Antibody Fv design against Paenibacillaceae Cas2

The target was Cas2, a CRISPR-associated endoribonuclease from Paenibacillaceae. The site spanned a helix, the loop leading into it and the neighbouring strands.

Target sequence: MPGRRYYLVCYDIMEPRRWRQCYKLLHGYGERIQYSIFKCRLTEKQLAELRWKLVKVLNRDEDRLLITPIHPDDLSRIFLLNMPDITEDSQDSFVLV

Starting Fv: VH: QVQLQESGPGLVKPSETLSLTCSISGVSDDIPFFSWIRQSPGKGLEWIGYILRNGHANYNPSLKSRLTISVDTSKNQFSLKITSVTAADTAVYYCASEEMTGVTELVYWGQGTPVTVSS VL: EIVLTQSPATLSVSPGGRASLSCRASQSVDDDFSWYQQKPGQAPRLVIYGASSRATDISPRFSGSRSGTDFNLTISRMQSGDFAVYFCQQDYSYPYTFGQGTKLEIK

Predicted starting complex, target first:
Amino acid sequence: MPGRRYYLVCYDIMEPRRWRQCYKLLHGYGERIQYSIFKCRLTEKQLAELRWKLVKVLNRDEDRLLITPIHPDDLSRIFLLNMPDITEDSQDSFVLV
Amino acid sequence: QVQLQESGPGLVKPSETLSLTCSISGVSDDIPFFSWIRQSPGKGLEWIGYILRNGHANYNPSLKSRLTISVDTSKNQFSLKITSVTAADTAVYYCASEEMTGVTELVYWGQGTPVTVSS
Amino acid sequence: EIVLTQSPATLSVSPGGRASLSCRASQSVDDDFSWYQQKPGQAPRLVIYGASSRATDISPRFSGSRSGTDFNLTISRMQSGDFAVYFCQQDYSYPYTFGQGTKLEIK
């Protein structure tokens, strides 16, 4: 799909209310693959929108957020143990209604 | 499927330390926070504090100076310590946890364990 | 500290009737508000979260609502299992607080 890349969104949130808000936000943009890690496939505009929304919810003094792109050339280098294969598009790579 | 069970002494002498453990079975990766709550006739339900899997904890300010909550993820347990207890700490103590999915919130409570502070 | 004031302290309702319980917050808590049911000798059970969403396996007879800082729990067609003590709770800001409870008893 043109202009879309994979991102890992990793977070650590110290307050239950903000955790619920961030979880609901991220569930709208991607797929949870672990406790505090989402895999998202986003355009640059969607990434900017997601980042902006997350920053509005987070407490800058105690919460943590990491968003990193995954370069296509590095997908085959990812080591997975007891995890869904995040290196390939799933059969459900299209957005479910 | 997540189940929590409190354990510890039911009787504690004044000025000593109340120490409780919550054992968790059926733990889900969707449970970020583990909490202690107590219930007494005088104060009703009172939130004590919570802890995350990484050990970050927040406490009720009224108890903070006497309070420690800790977690042992290798044993699927978290614990509560309250030092210098008085009769005001007599209550039924509950552990609780919250599982969040993209659809609904689930809250799991232990059965509660009564603790009496008495000579 | 956010104070939650429940009323009435006790409410008597005939089986099959309708109960309405109130809880007022001392300041805005948005929708970070829950209702719990507690029967004798049991832990509290979540009934409503997010001010108006029913928890898992809770009958549609239970309905929660908010108007500003005033929150209500309505129970239609009261059944024997609905007679219990009900607590409201806010989880908007620390410390999290509960109301003192409303005892819902058979008339």

All structures and outcomes here were model predictions, with no experimental test. H: and L: mark the binder's heavy and light chains, each numbered sequentially, and unprefixed residues belong to the target. Each step mutated the template, the best design so far, and was compared with it.

The starting Fv met Met14, Pro16, Trp19 and Tyr35 with heavy-chain side chains and formed salt bridges to Arg17, Arg20 and Arg32.

Step 1 combined H:Phe33Arg, H:Leu52Trp, H:Asn54Ala and H:Thr101Val across the heavy CDRs, and ranked lower. H:Phe33 had covered Met14 through Pro16 and Trp19, H:Leu52 had touched Met14, H:Asn54 had hydrogen-bonded to Asp12, and H:Thr101 had grazed Tyr23. The variant could not be placed reliably, and no single mutation could be blamed.

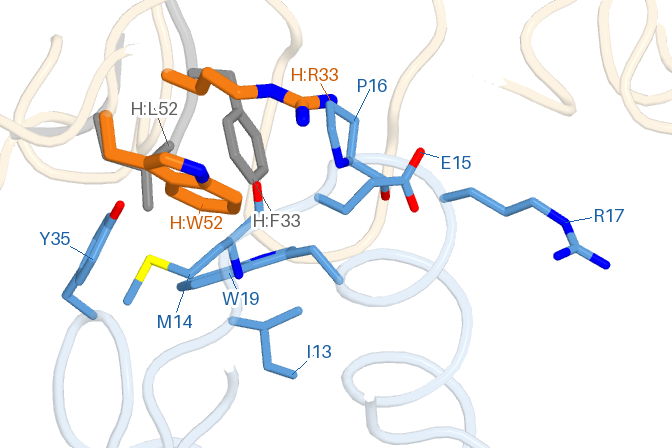
H:Phe33Arg and H:Leu52Trp laid onto the earlier pose near Met14, Pro16 and Trp19, with old side chains gray, new ones orange and target residues blue. Each close-up shows one of several predicted models, with close polar atoms joined by dashes; some don't hold up in repeat predictions, and the text doesn't count them.

In step 2, H:Glu98Leu in CDR-H3 scored above the template and replaced it. The glutamate had only brushed Arg20, whereas leucine packed against Trp19 and Arg20, and H:Met100 reached Lys24. A nonpolar side chain probably suited the indole ring better than a poorly paired charge.

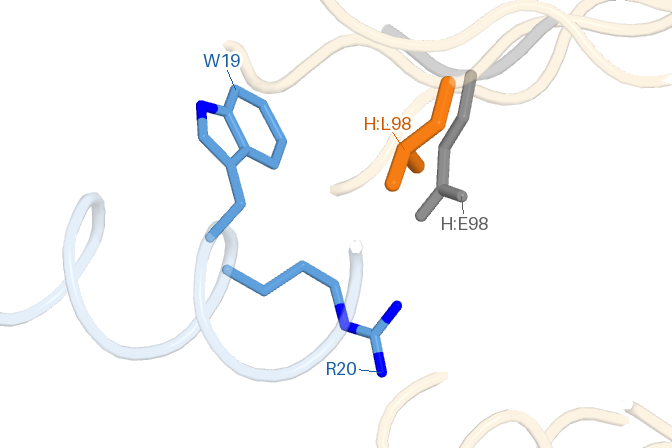
H:Glu98Leu beside Trp19 and Arg20.

Step 3, H:Tyr50Trp with H:Met100Ile, ranked worse. In CDR-H2, H:Tyr50 had hydrogen-bonded to the Met14 backbone and rested on Pro16, while H:Met100 in CDR-H3 had lain along Trp19, Tyr23 and Lys24. No dependable pose emerged. Either losing the hydroxyl or changing side-chain shape could have mattered.

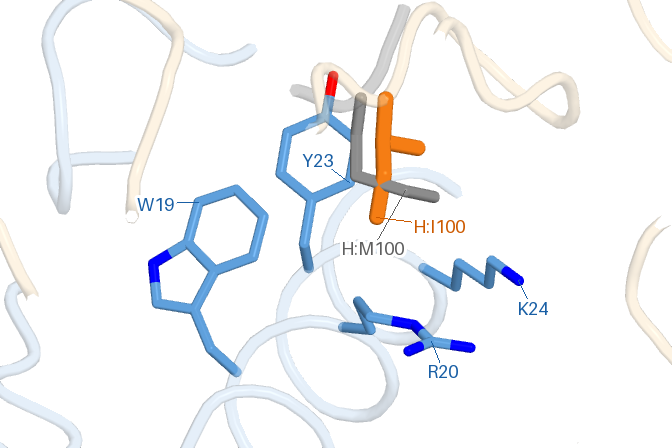
H:Met100Ile near Trp19, Arg20, Tyr23 and Lys24.

Step 4 paired H:Leu52Val with L:Tyr92Glu and scored about level, so the template stayed. Valine kept the Met14 contact, and the CDR-L3 glutamate traded packing on Arg17 for a salt bridge. CDR-H3 lost its contacts with Tyr23 and Lys24, so gains and losses may have cancelled.

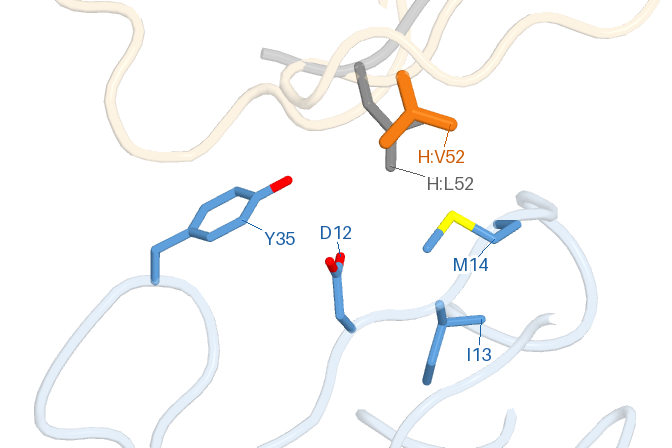
H:Leu52Val near Met14 and Tyr35.

H:Asp30Gly in CDR-H1, step 5, left the ranking essentially unchanged and was not kept. The salt bridge to Arg32 disappeared and H:Phe33 lost contacts, but H:Asp29 gained a backbone hydrogen bond to Arg32. The bridge appeared dispensable.

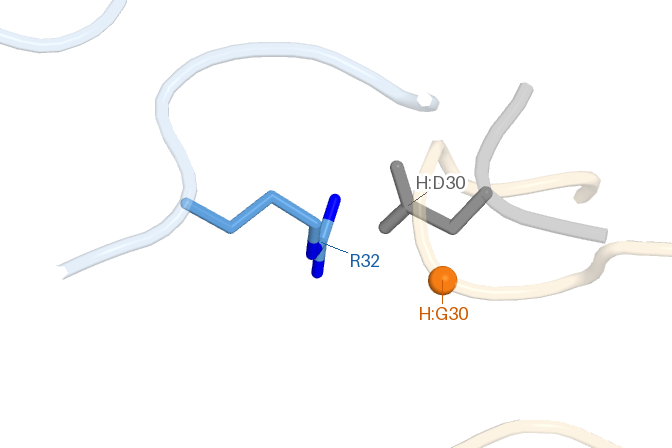
H:Asp30Gly beside Arg32.

With H:Thr101Asn in step 6, predicted binding was stronger, and the variant became the template. This CDR-H3 position went from no steady contact to a faint one with Tyr23, too little to explain the gain.

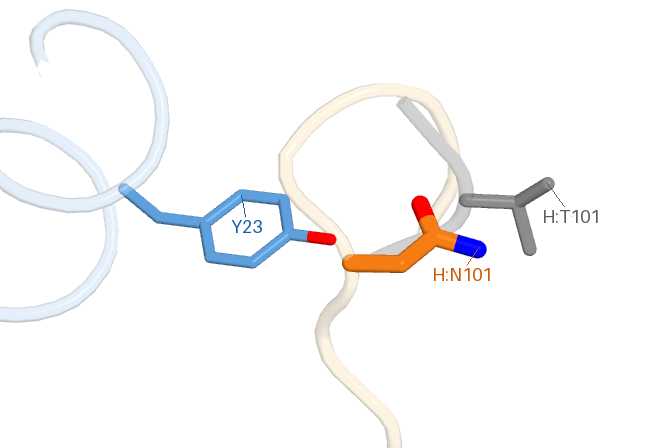
H:Thr101Asn near Tyr23.

Step 7 tried H:Phe33Arg alone and scored far below the template. The CDR-H1 ring had packed against Met14, Glu15, Pro16 and Trp19, and with arginine the pose was uncertain. A flexible, charged side chain was probably a poor replacement on this largely nonpolar patch.

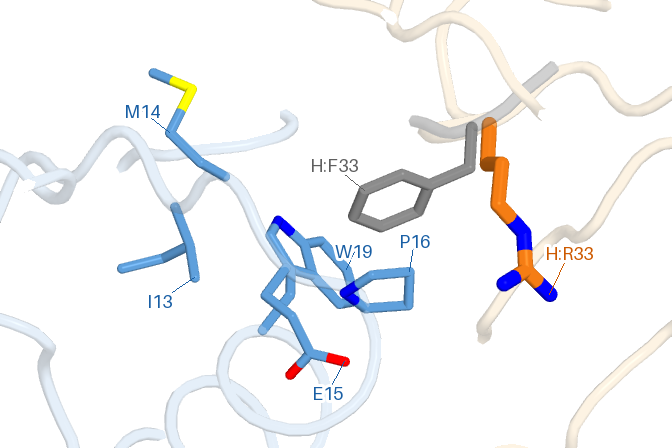
H:Phe33Arg near Met14, Glu15, Pro16 and Trp19.

Step 8 combined H:Asp30Gly with H:Met100Leu, ranked far higher and was carried forward. Glycine again gave up the Arg32 bridge, while leucine kept methionine's contacts with Pro16 and Trp19 but left Arg20. H:Asn54 gained packing on Met14, and H:Asn101 on Tyr35. Glycine alone had been neutral on an earlier template, which hinted that the compact leucine mattered, though the two may have acted together.

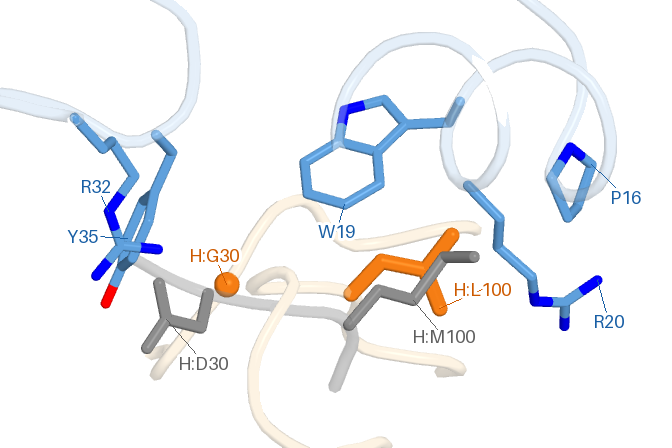
H:Met100Leu and H:Asp30Gly with Pro16, Trp19, Arg20, Arg32 and Tyr35.

Step 9 introduced H:Asp29Asn, H:Ile31Lys, H:Asn101Asp and L:Tyr94Lys, and ranked better, giving a new template. In CDR-H1, H:Lys31 kept isoleucine's packing on Trp19 and Tyr35 while adding a salt bridge to Asp12 and a hydrogen bond to the Ile13 backbone. Lysine can do both because its hydrocarbon stem ends in a charged amine. In CDR-L3, L:Lys94 turned a marginal contact with Glu15 into a salt bridge.

H:Asn29 still only grazed Tyr35, H:Asp101 kept a backbone hydrogen bond to Arg32 but left Tyr35, and H:Asn54 lost its bond to Asp12. The new charge pairs were a plausible source of the gain, but neither was tested alone.

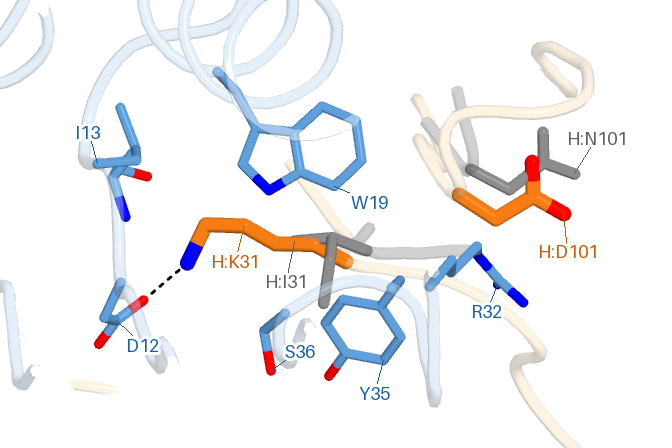
H:Ile31Lys and H:Asn101Asp with Asp12, Ile13, Trp19, Arg32 and Tyr35.

Predicted binding was weaker with H:Glu105Tyr in step 10. The CDR-H3 salt bridge to Arg20 became simple packing, and H:Lys31 lost its bond to Ile13. New light-chain bridges to Arg17 did not compensate, suggesting that Arg20 favored an acidic partner here.

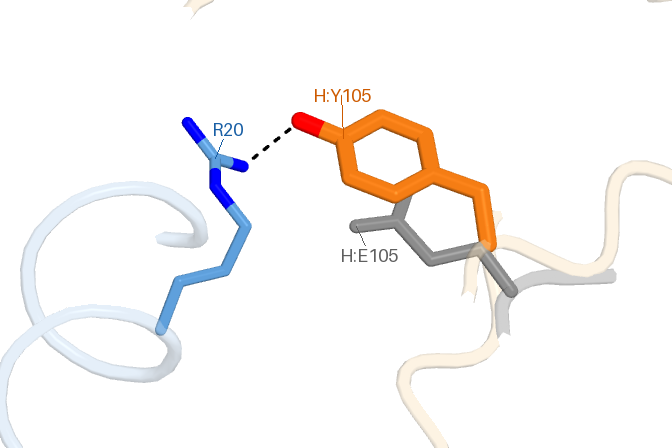
H:Glu105Tyr beside Arg20.

Step 11, L:Asp32Ser in CDR-L1, ranked about the same and was set aside. Aspartate had packed against Arg17 and bridged to Arg20, while serine hardly reached either. H:Glu105 and L:Asp91 may have been enough to balance Arg20.

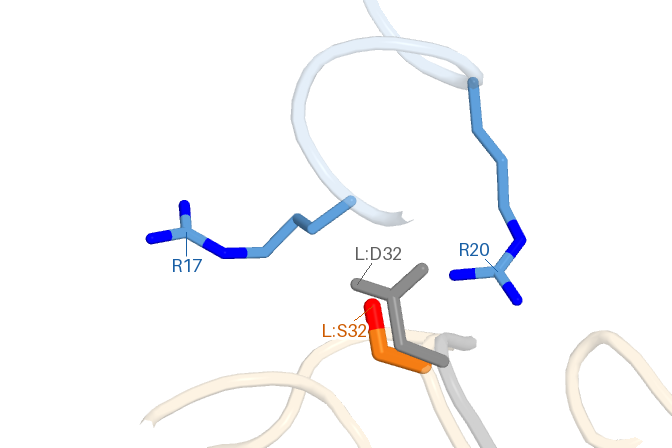
L:Asp32Ser near Arg17 and Arg20.

H:Phe33Ile ranked far worse in step 12. Isoleucine kept the Pro16 contact but lost Glu15. H:Lys31 let go of Ile13 and Trp19, and H:Tyr50 exchanged the Met14 backbone for Glu15. Hydrophobicity alone seemed insufficient, and the broad ring may have supported its neighbours.

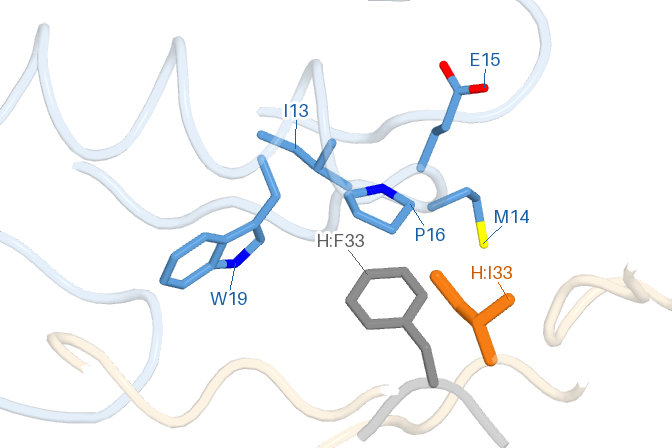
H:Phe33Ile near Glu15, Pro16 and Trp19.

In step 13, L:Lys94Arg scored on a par with the template, which was retained. Arginine preserved the Glu15 salt bridge but came close to the like charge of Arg18. Either basic residue appeared to serve.

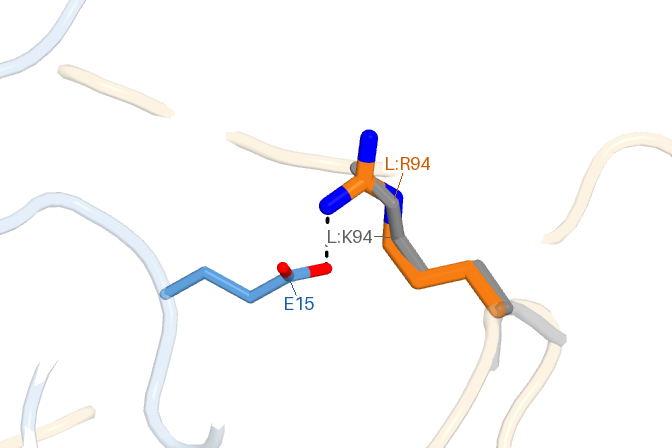
L:Lys94Arg beside Glu15.

Step 14, H:Leu100Met with H:Asp101Val, ranked lower. Methionine added Arg20 to leucine's contacts with Pro16 and Trp19, while valine lost the backbone hydrogen bond to Arg32 and made no lasting contact. Either CDR-H3 change could have been responsible.

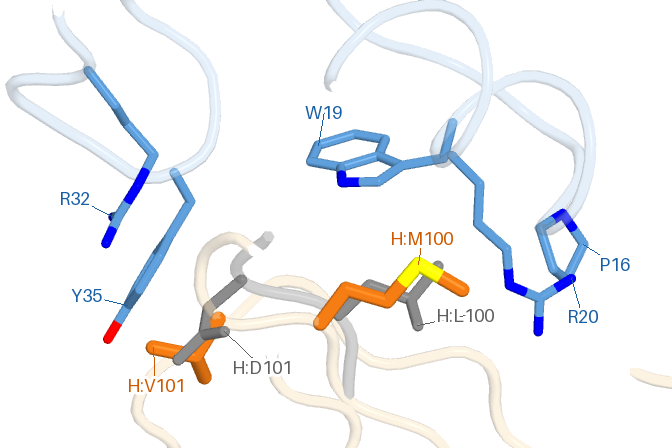
H:Leu100Met and H:Asp101Val with Pro16, Trp19, Arg20 and Arg32.

For H:Phe33Thr in step 15, predicted binding was much weaker. Like isoleucine, threonine reached only Pro16, and H:Lys31 lost Ile13, Trp19 and Tyr35. H:Arg53 gained bonds to Asp12 and Ile13 without rescuing the design, again pointing to a need for the ring.

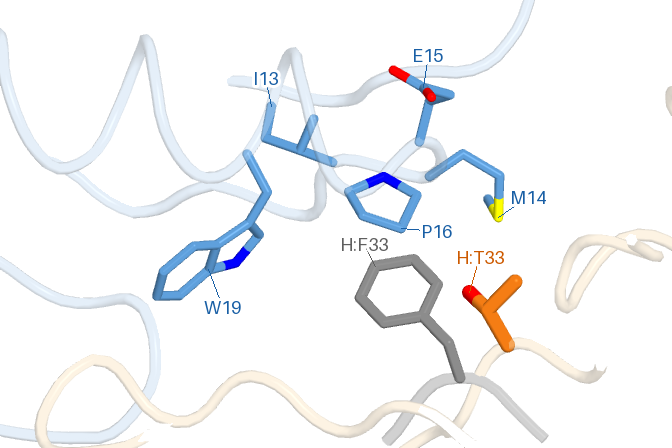
H:Phe33Thr near Glu15, Pro16 and Trp19.

Step 16, H:Leu100Trp, scored below the template. Tryptophan kept Pro16 and Trp19 and added Arg20, and H:Gly102 gained a backbone hydrogen bond to Tyr23. These contacts did not explain the drop, though the larger side chain may have displaced the loop.

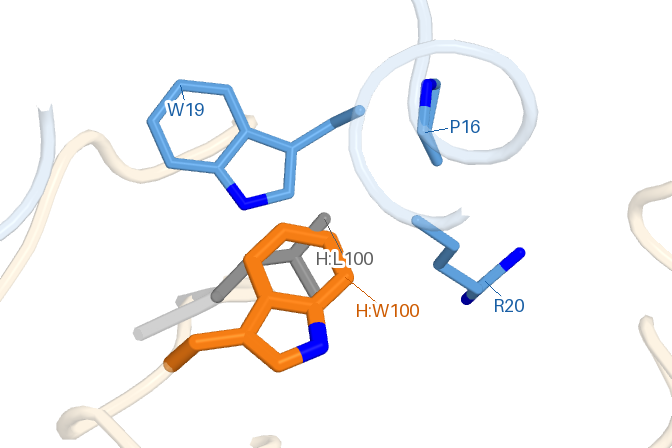
H:Leu100Trp with Pro16, Trp19 and Arg20.

Step 17 combined H:Tyr50Leu, H:Leu52Ile, H:Glu105Gln and L:Tyr96Gly, and ranked far lower. The new CDR-H2 residues still touched Pro16 and Met14, but the tyrosine's bond to the Met14 backbone was gone. Glutamine lost the Arg20 bridge, and glycine removed light CDR-L3 contacts with Glu15 and Pro16. These losses probably added up, although their shares could not be separated.

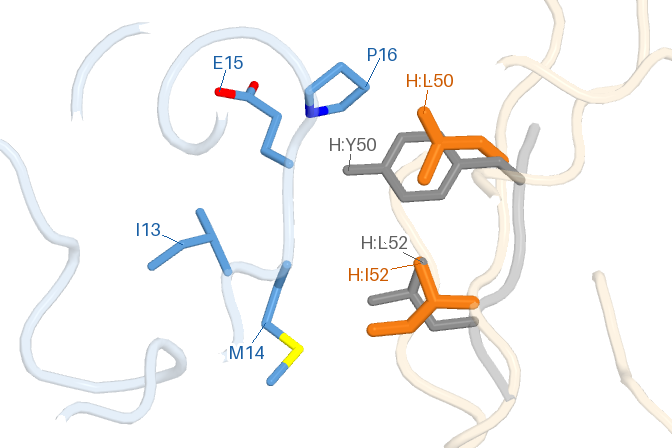
H:Tyr50Leu and H:Leu52Ile near Met14, Glu15 and Pro16.

The best design was the step 9 template, which ranked far above the start and had a confidently predicted interface. It carried H:Asp29Asn, H:Asp30Gly, H:Ile31Lys, H:Glu98Leu, H:Met100Leu, H:Thr101Asp and L:Tyr94Lys.

Final Fv: VH: QVQLQESGPGLVKPSETLSLTCSISGVSNGKPFFSWIRQSPGKGLEWIGYILRNGHANYNPSLKSRLTISVDTSKNQFSLKITSVTAADTAVYYCASLELDGVTELVYWGQGTPVTVSS VL: EIVLTQSPATLSVSPGGRASLSCRASQSVDDDFSWYQQKPGQAPRLVIYGASSRATDISPRFSGSRSGTDFNLTISRMQSGDFAVYFCQQDYSKPYTFGQGTKLEIK

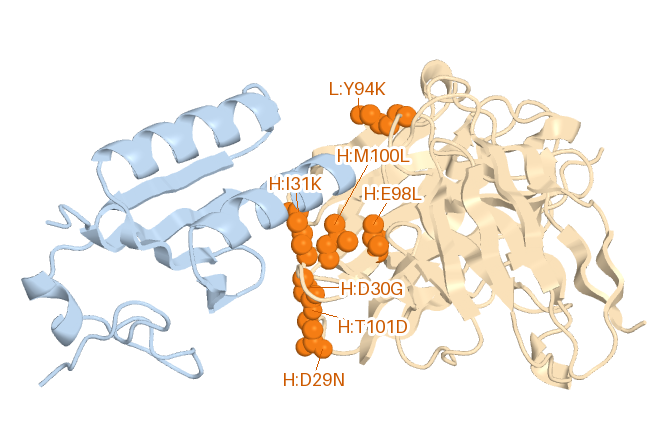
The final complex, with the target pale blue, the binder pale orange and side chains that differ from the start shown as orange spheres.

Overall, the predictions favored nonpolar packing on Pro16 and Trp19, surrounded by matched charges. The clearest preference was for H:Phe33, supported by leucines at H:98 and H:100. H:Tyr50 bonded to the Met14 backbone and H:Leu52 covered its side chain, though neither was varied alone. Around this core, the best design placed H:Lys31 against Asp12, a basic residue at L:94 against Glu15, and H:Glu105 and L:Asp91 against Arg20, with H:Asp101 making a backbone hydrogen bond to Arg32.

The acids at H:30 and L:32 appeared expendable. The predictions argued against arginine or small branched residues at H:33, tryptophan at H:100, and giving up the negative charge at H:105.